Mutating an antibody Fv against an HNH endonuclease

The target is an HNH endonuclease from an unclassified Mesorhizobium, possibly a single domain of it: MEKRAAHVAVYRAIRSGKLTRGCCEVCGSEKNVDAHHAVEIDSEAYSKPLDSIVWLCRSHHRRLHSRLRKQGGAA

The starting Fv, with heavy chain (HC) and light chain (LC) each numbered sequentially: VH: QVQLVQSGAEVKKPGSSVKVSCKASGGSLLYYKVSWVRQAPGQGLEWMGGIYPLLDYANYAQKFQGRVTITADESTSTAYMELSSLRSEDTAVYYCARGYLLLIRRGMSVWGKGTTVTVSS VL: QSVLTQPPSVSAAPGQKVTISCSGSSSNIGSQAVSWYQQLPGTAPKLLIYDNSKRPSGIPDRFSGSKSGTSATLGITGLQTGDEADYYCGTNDYSSGAYGVFGGGTKLTVL

This is the structural model for those sequences.
């Protein structure tokens, strides 16, 4: 399942009202909130894109990716 | 199977502090949220706060803001909750619980057995 | 004070069905996923239902969950004496600064 196809599915679901954008799961912020597919918990997250969404503000989303790169690099 | 092993019971005097530990055995805390939930005798569950160890980010219920500090040590897979300025109404069982870091909607799936903290003079 | 309201107690006979309600608001149940926890006497809570209606592995299908508007419901069919416990709903409420909230709990008695 392609990452791009999963992003398109989420975008379309938001536009159609099937999926409502939430607050950042970490801090509760409503500003600059993006969808993150939780591949860290579910390796099939991209194949079920609407069921794997975690809402993160840009700040926590960037921090998550930064910390994941350090964890992967350490391995 | 992961188990959350908590430190032993504590008896404290009013005005002191307590620090309870929660160690993941057979698993990790890194990719999870660790919450602290207390239960006074005969009362319901009360969420105190939680930490995202990977993000080094903690948040707290407003009631406990300023008195509680939650930390985590990645090298030992251990979370800590410290409650200061103890009062008699802080007498409770303190639970740690592990939920998914990124999917709060999946709930708190693993719980420690609880640590009894008694505050009396 | 809990922002989620549950009845303090419910009861029914073995084999019957009960429902336990959890009433909240648009800032919590209305917009956030609901979990349910079982606490048997003298034990830690155990997750029964997550994401409104899903069961963890090992939870029998006679436990069900649903939500509508700002209310959530736990259903238990085929009641057994071992189901006597306290039941808590839980969710988040970011508008009040509470990133985790529980209902006040419901004591289930199986008569």
């Amino acid at each position: 399942m392609e990452k791009r196809a999963a992003h398109v599915a989420v975008y379309r679901a938001i536009r159609s009202g099937k999926l409502t954008r939430g607050c950042c799961e970490v801090c509760g912020s409503e500003k600059n909130v993006d969808a993150h597919h939780a591949v860290e918990i579910d390796s099939e997250a991209y194949s079920k894109p609407l069921d794997s969404i975690v809402w993160l503000c840009r700040s926590h989303h960037r921090r998550l990716h930064s910390r994941l790169r350090k964890q992967g690099g350490a391995a | 199977q992961v188990q959350l092993v908590q430190s032993g019971a504590e008896v404290k005097k009013p005005g002191s502090s307590v620090k309870v530990s929660c160690k993941a055995s057979g698993g990790s805390l890194l990719y999870y949220k660790v919450s602290w939930v207390r239960q006074a005798p005969g009362q319901g569950l009360e969420w105190m706060g939680g930490i995202y160890p990977l993000l080094d980010y903690a948040n707290y219920a407003q009631k406990f803001q300023g008195r509680v500090t939650i930390t985590a040590d990645e090298s030992t897979s251990t979370a800590y909750m410290e409650l200061s300025s103890l009062r008699s109404e802080d007498t409770a069982v303190y639970y740690c619980a592990r939920g998914y870091l990124l999917l709060i909607r999946r709930g708190m799936s693993v719980w420690g057995k609880g640590t009894t903290v008694t505050v009396s003079s | 004070q809990s922002v989620l309201t549950q009845p303090p107690s419910v009861s029914a006979a073995p084999g019957q069905k009960v429902t336990i309600s959890c009433s909240g608001s648009s800032s919590n149940i209305g917009s956030q996923a609901v979990s349910w926890y079982q606490q048997l006497p003298g034990t830690a809570p155990k997750l029964l239902i997550y994401d409104n209606s899903k069961r963890p592995s090992g939870i029998p299908d006679r436990f069900s969950g649903s939500k509508s508007g700002t209310s959530a419901t736990l259903g238990i069919t085929g009641l057994q004496t071992g189901d006597e416990a306290d039941y808590y709903c839980g969710t988040n409420d970011y508008s009040s600064g509470a990133y985790g909230v529980f209902g006040g709990g419901t004591k289930l008695t199986v008569l």

Nothing here is measured: the structures are modelled, and every verdict on binding rests on a predicted score for the interface.

1. Q: How does HC N59V, in CDR-H2, compare with the starting design, our first incumbent?

A: It scores about the same and is not kept. HC N59 hydrogen-bonds to the backbone of target V26, which valine only grazes, and LC Y99 loses its hold on target C27. These contacts appear dispensable here.

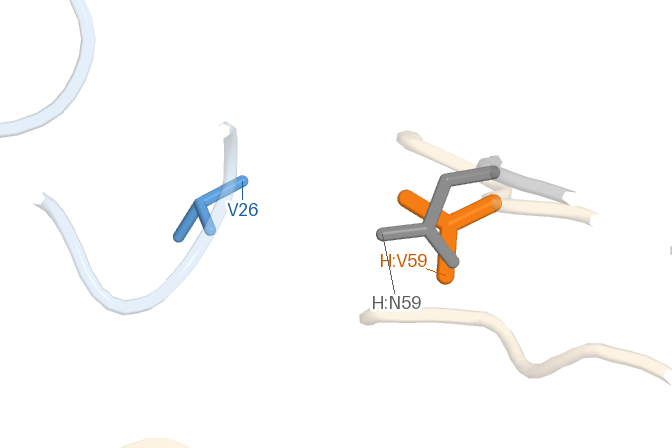
HC N59V beside target V26, with the old side chain gray, the new one orange and target residues blue. Throughout, dashed lines are the polar contacts of just the one model drawn; some don't hold up in repeat predictions, and the text doesn't count them.

2. Q: What does HC L55S do in the same loop?

A: The mutant scores below the incumbent and is dropped. HC L55 lies against target V26, R63 and L64, with a backbone hydrogen bond to R63. Serine yields no reliable pose, so its contacts are unknown, but it is probably too small and polar for this patch.

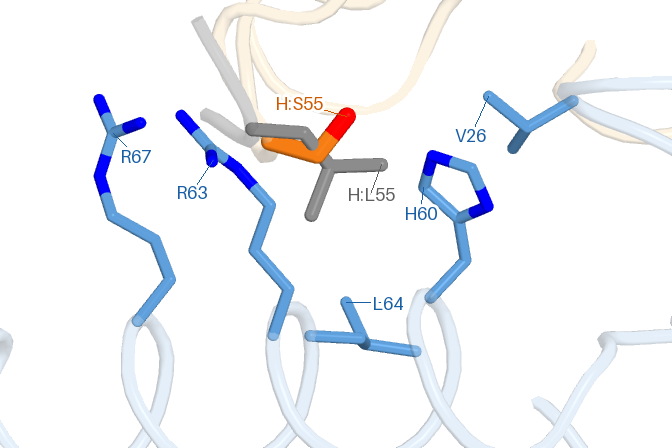
HC L55S with target V26, H60, R63, L64 and R67.

3. Q: How does LC Y94F fare in CDR-L3?

A: It ties, and the incumbent stays. LC Y94 touches target C23 and G28 and hydrogen-bonds to the backbone of E25. Phenylalanine, lacking the hydroxyl, retains only C23, so that bond seems to add little.

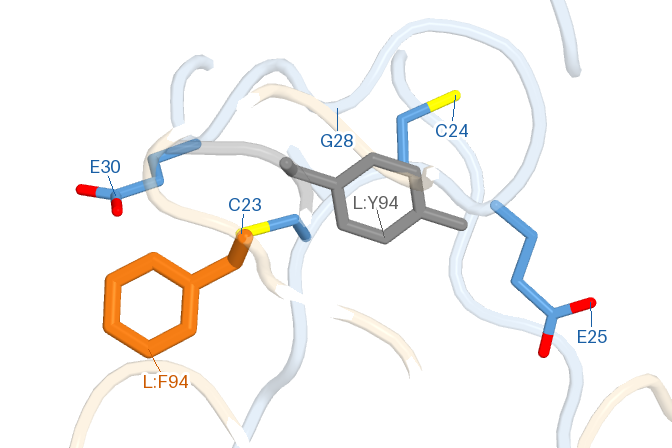
LC Y94F near target C23, E25 and G28.

4. Q: What comes of HC Y52F/L55F, both in CDR-H2?

A: The pair scores level with the incumbent and is not adopted. HC F52 still meets target V26 but loses tyrosine's bond to the E25 backbone. HC F55 keeps V26, L64 and the backbone bond to R63, while its packing moves from R63 to H60. Unlike serine, another large hydrophobic residue seems acceptable at 55, at least in this pairing.

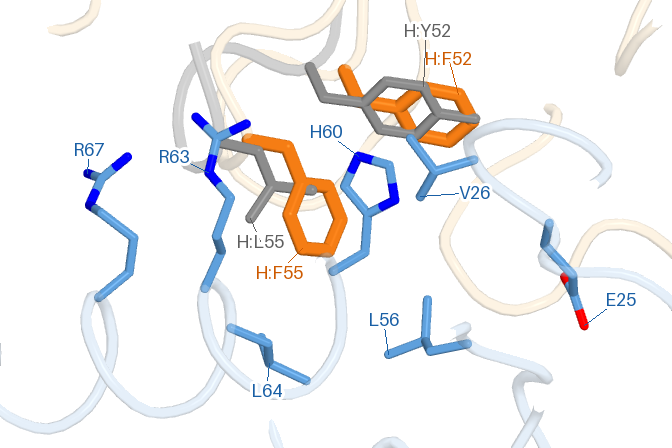
HC Y52F/L55F with target E25, V26, H60, R63 and L64.

5. Q: Where does HC N59W/R105K, spanning CDR-H2 and CDR-H3, land?

A: Far above the incumbent, which it replaces. HC W59 still hydrogen-bonds to the backbone of target V26 and now also packs against that residue, while HC Y52 moves from E25 and V26 to L64. HC R105 bonded to the backbones of target D51 and I53, whereas lysine merely brushes D51. The broad indole ring is a plausible source of the gain, but neither mutation is tested alone.

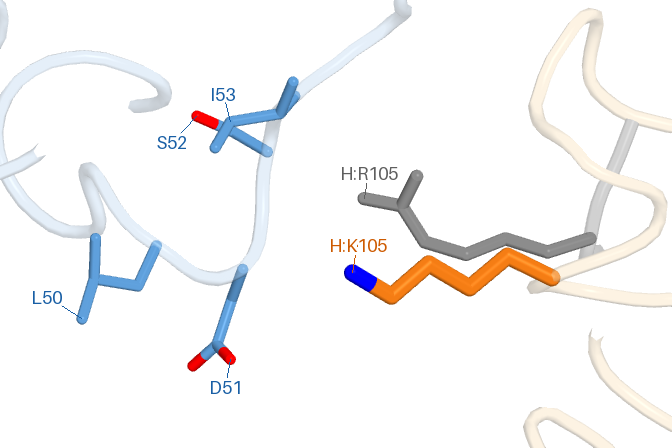
HC R105K near target L50, D51, S52 and I53.

6. Q: What happens with HC L103S/LC S31R, in CDR-H3 and CDR-L1?

A: The score hardly moves, and neither mutation is kept. HC L103 packs against target W55 and has a backbone bond to E25; serine scarcely reaches E25. LC R31 makes a salt bridge to target E30, where serine had no stable contact. The loss and gain may cancel, or both may be minor.

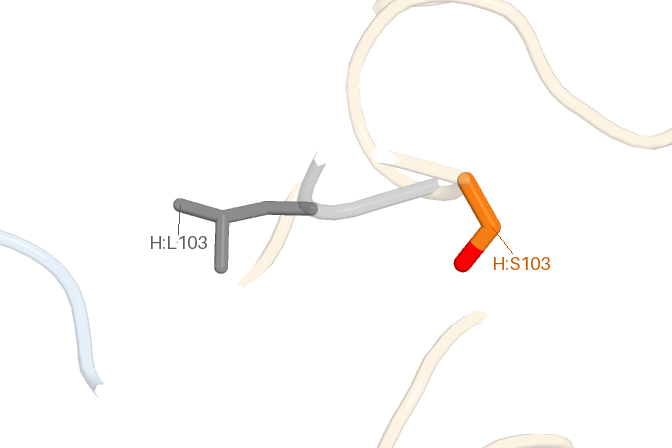
HC L103S, with the old binder laid onto the new pose and no target residue close enough to draw.

7. Q: How does HC I104G, in CDR-H3, compare?

A: It scores above the incumbent and takes its place. Neither residue touches the target consistently, so direct contacts do not explain this. Glycine's flexibility may let the loop settle differently. Elsewhere, HC Y52 returns from target L64 to V26, and HC Y57 gains C27 and H60.

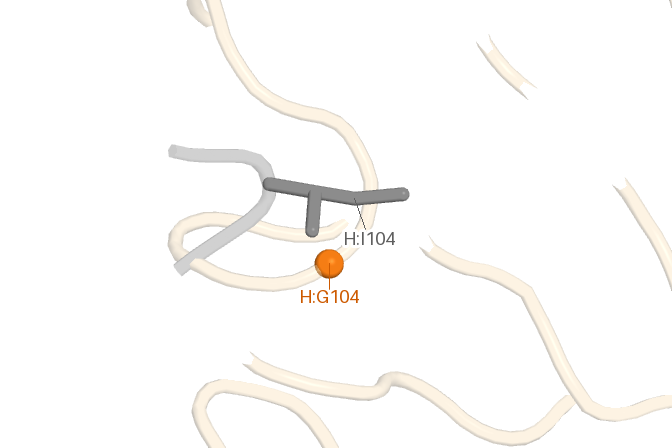
HC I104G, with no target residue close enough to draw.

8. Q: What is the effect of HC Y31W/R106L, in CDR-H1 and CDR-H3?

A: This mutant falls below the incumbent and is set aside. HC Y31 contacts target E40 and L68, but tryptophan keeps only E40. HC R106 hydrogen-bonds to the backbones of target S52 and I53; leucine's side chain cannot, and only skims I41 and S52. Either mutation could be responsible.

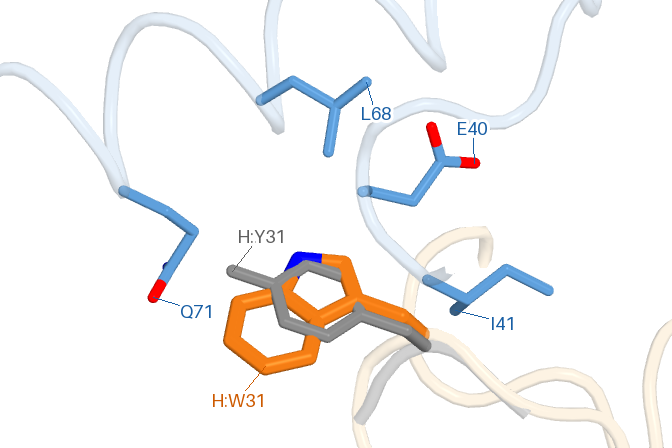
HC Y31W with target E40, I41, L68 and Q71.

9. Q: What does LC S31R do by itself?

A: It scores on a par with the incumbent, which remains. Serine makes no lasting contact, and arginine now only grazes target C23 and E30, without the earlier salt bridge. The position looks peripheral.

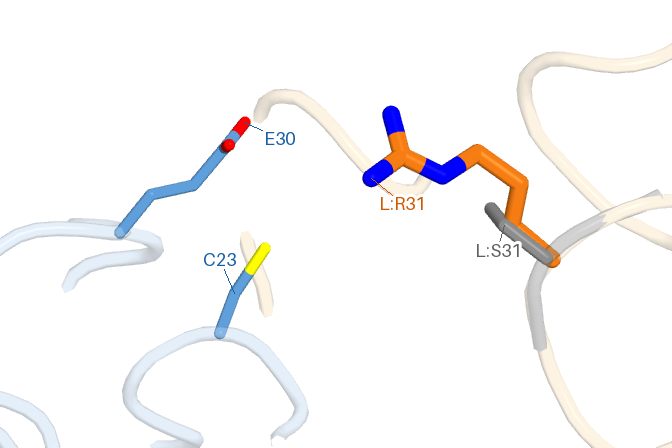
LC S31R near target C23 and E30.

10. Q: And HC L103S by itself?

A: It comes in below the incumbent and is discarded. In this design HC L103 has no steady contact, while serine bonds to target E25 through both backbone and side chain. However, HC Y100 loses target A38 and its bond to E40, and HC Y57 loses H60. Those indirect losses may outweigh the new bonds. Mutant 6 tolerated this serine, but it had HC I104 and LC R31, so context may matter.

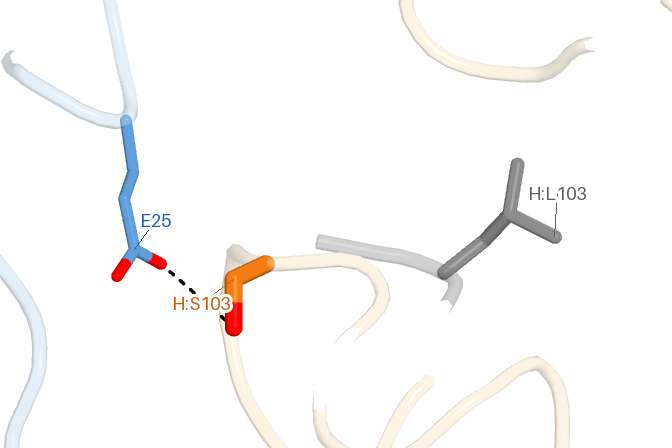
HC L103S beside target E25, with the old binder laid onto the new pose.

11. Q: How does HC Y100D fare in CDR-H3?

A: It scores far below, leaving the incumbent in place. HC Y100 covers target A38, I41 and V54 and hydrogen-bonds to E40; aspartate hardly reaches I41. A short, charged side chain probably suits neither this hydrophobic patch nor the nearby acid. HC L101, L102 and K105 also lose their contacts with target E25.

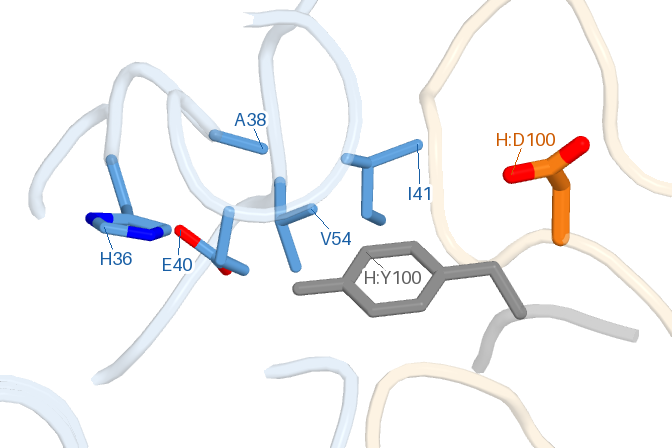
HC Y100D with target A38, E40, I41 and V54.

12. Q: What about HC L101Y, next door?

A: The mutant lands far below the incumbent and is not kept. HC L101 fits against target E25 and V26, whereas tyrosine finds no stable contact. The pose shifts, and HC Y52, L55 and Y57 lose target V26, H60 and C27, respectively. The ring is likely too bulky for leucine's space.

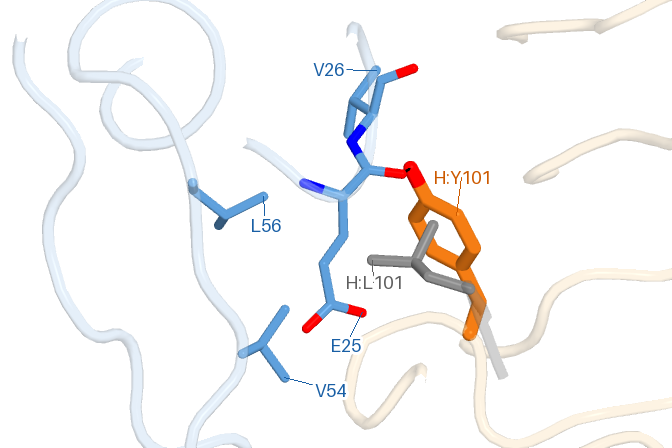
HC L101Y with target E25, V26, V54 and L56.

13. Q: What follows from HC R106Y?

A: It scores above the incumbent and succeeds it. Arginine's bonds to the backbones of target S52 and I53 give way to a tyrosine that both packs against and hydrogen-bonds to target E25, although HC Y100 loses its bond to E40. A ring with a hydroxyl seems to supply a replacement grip that leucine, in mutant 8, did not.

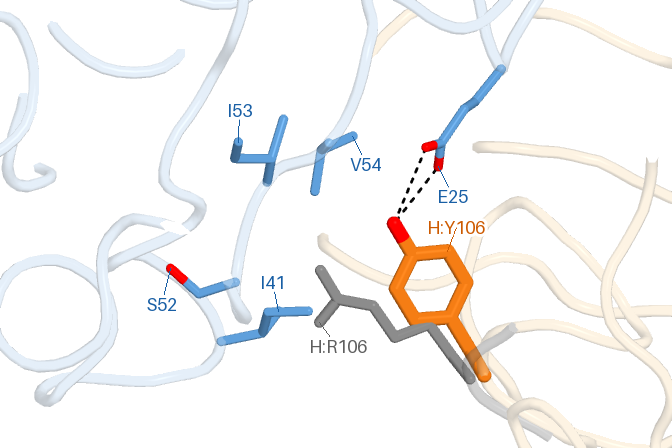
HC R106Y with target E25, S52 and I53.

14. Q: How does HC K105M compare?

A: Its score is below the incumbent's, so lysine stays. HC K105 by now forms a salt bridge with target E25 and a hydrogen bond to the I53 backbone. Methionine, similar in length but uncharged, only brushes D51 and I53, and HC Y106 loses E25 too. The positive charge probably helps organize this region.

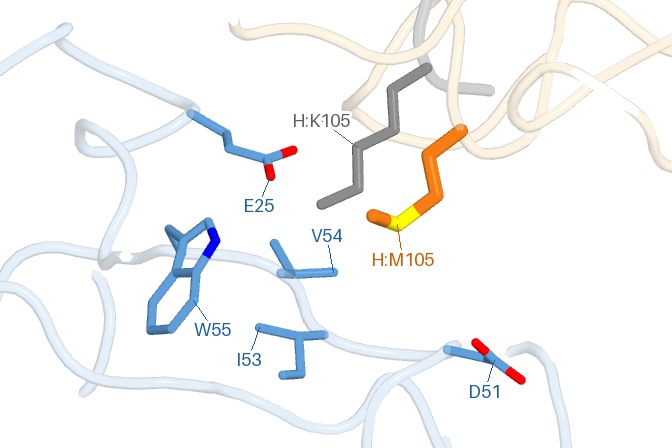
HC K105M with target E25, D51 and I53.

15. Q: What does HC L55S/K105E do?

A: It scores far below the incumbent and is dropped. HC L55 was packed against target H60, R63 and L64, and HC K105 was paired with E25; the mutant has no dependable pose. Serine already hurt in mutant 2, and glutamate might repel E25, but their separate shares are unknown.

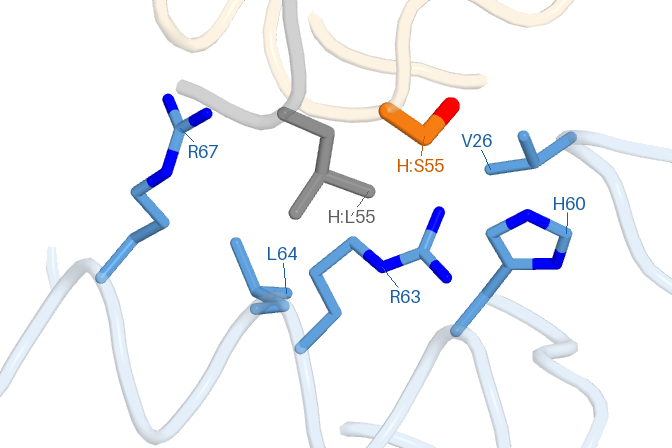
HC L55S with target V26, H60, R63, L64 and R67.

The best design overall carries HC N59W/I104G/R105K/R106Y, scores far above the start and has a confidently predicted interface: VH: QVQLVQSGAEVKKPGSSVKVSCKASGGSLLYYKVSWVRQAPGQGLEWMGGIYPLLDYAWYAQKFQGRVTITADESTSTAYMELSSLRSEDTAVYYCARGYLLLGKYGMSVWGKGTTVTVSS VL: QSVLTQPPSVSAAPGQKVTISCSGSSSNIGSQAVSWYQQLPGTAPKLLIYDNSKRPSGIPDRFSGSKSGTSATLGITGLQTGDEADYYCGTNDYSSGAYGVFGGGTKLTVL

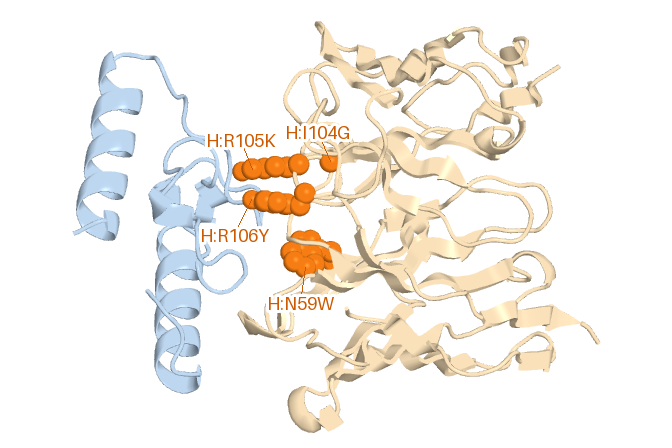
The whole final complex, with the target pale blue, the binder pale orange and side chains that differ from the start as orange spheres.

What does this target want from a binder? The predictions favor an interface carried mostly by the heavy chain and centered on target E25 and V26. Around E25 they favor a positive charge at HC 105, tyrosine at HC 106 and leucine at HC 101. V26 is covered by the aromatic HC Y52, Y57 and W59, though the tryptophan's own contribution is not isolated.

On the target helix bearing H60, R63 and L64, they favor a large hydrophobic residue at HC 55; HC L54 and E74, never varied, engage target R67 beside it. The target's A38, I41 and V54 patch suits tyrosine at HC 100. Glycine at HC 104 appears to help indirectly, while the light-chain mutations matter little.

The models argue against serine at HC 55, aspartate at HC 100, tyrosine at HC 101, removing the positive charge at HC 105, and serine at HC 103 alongside G104.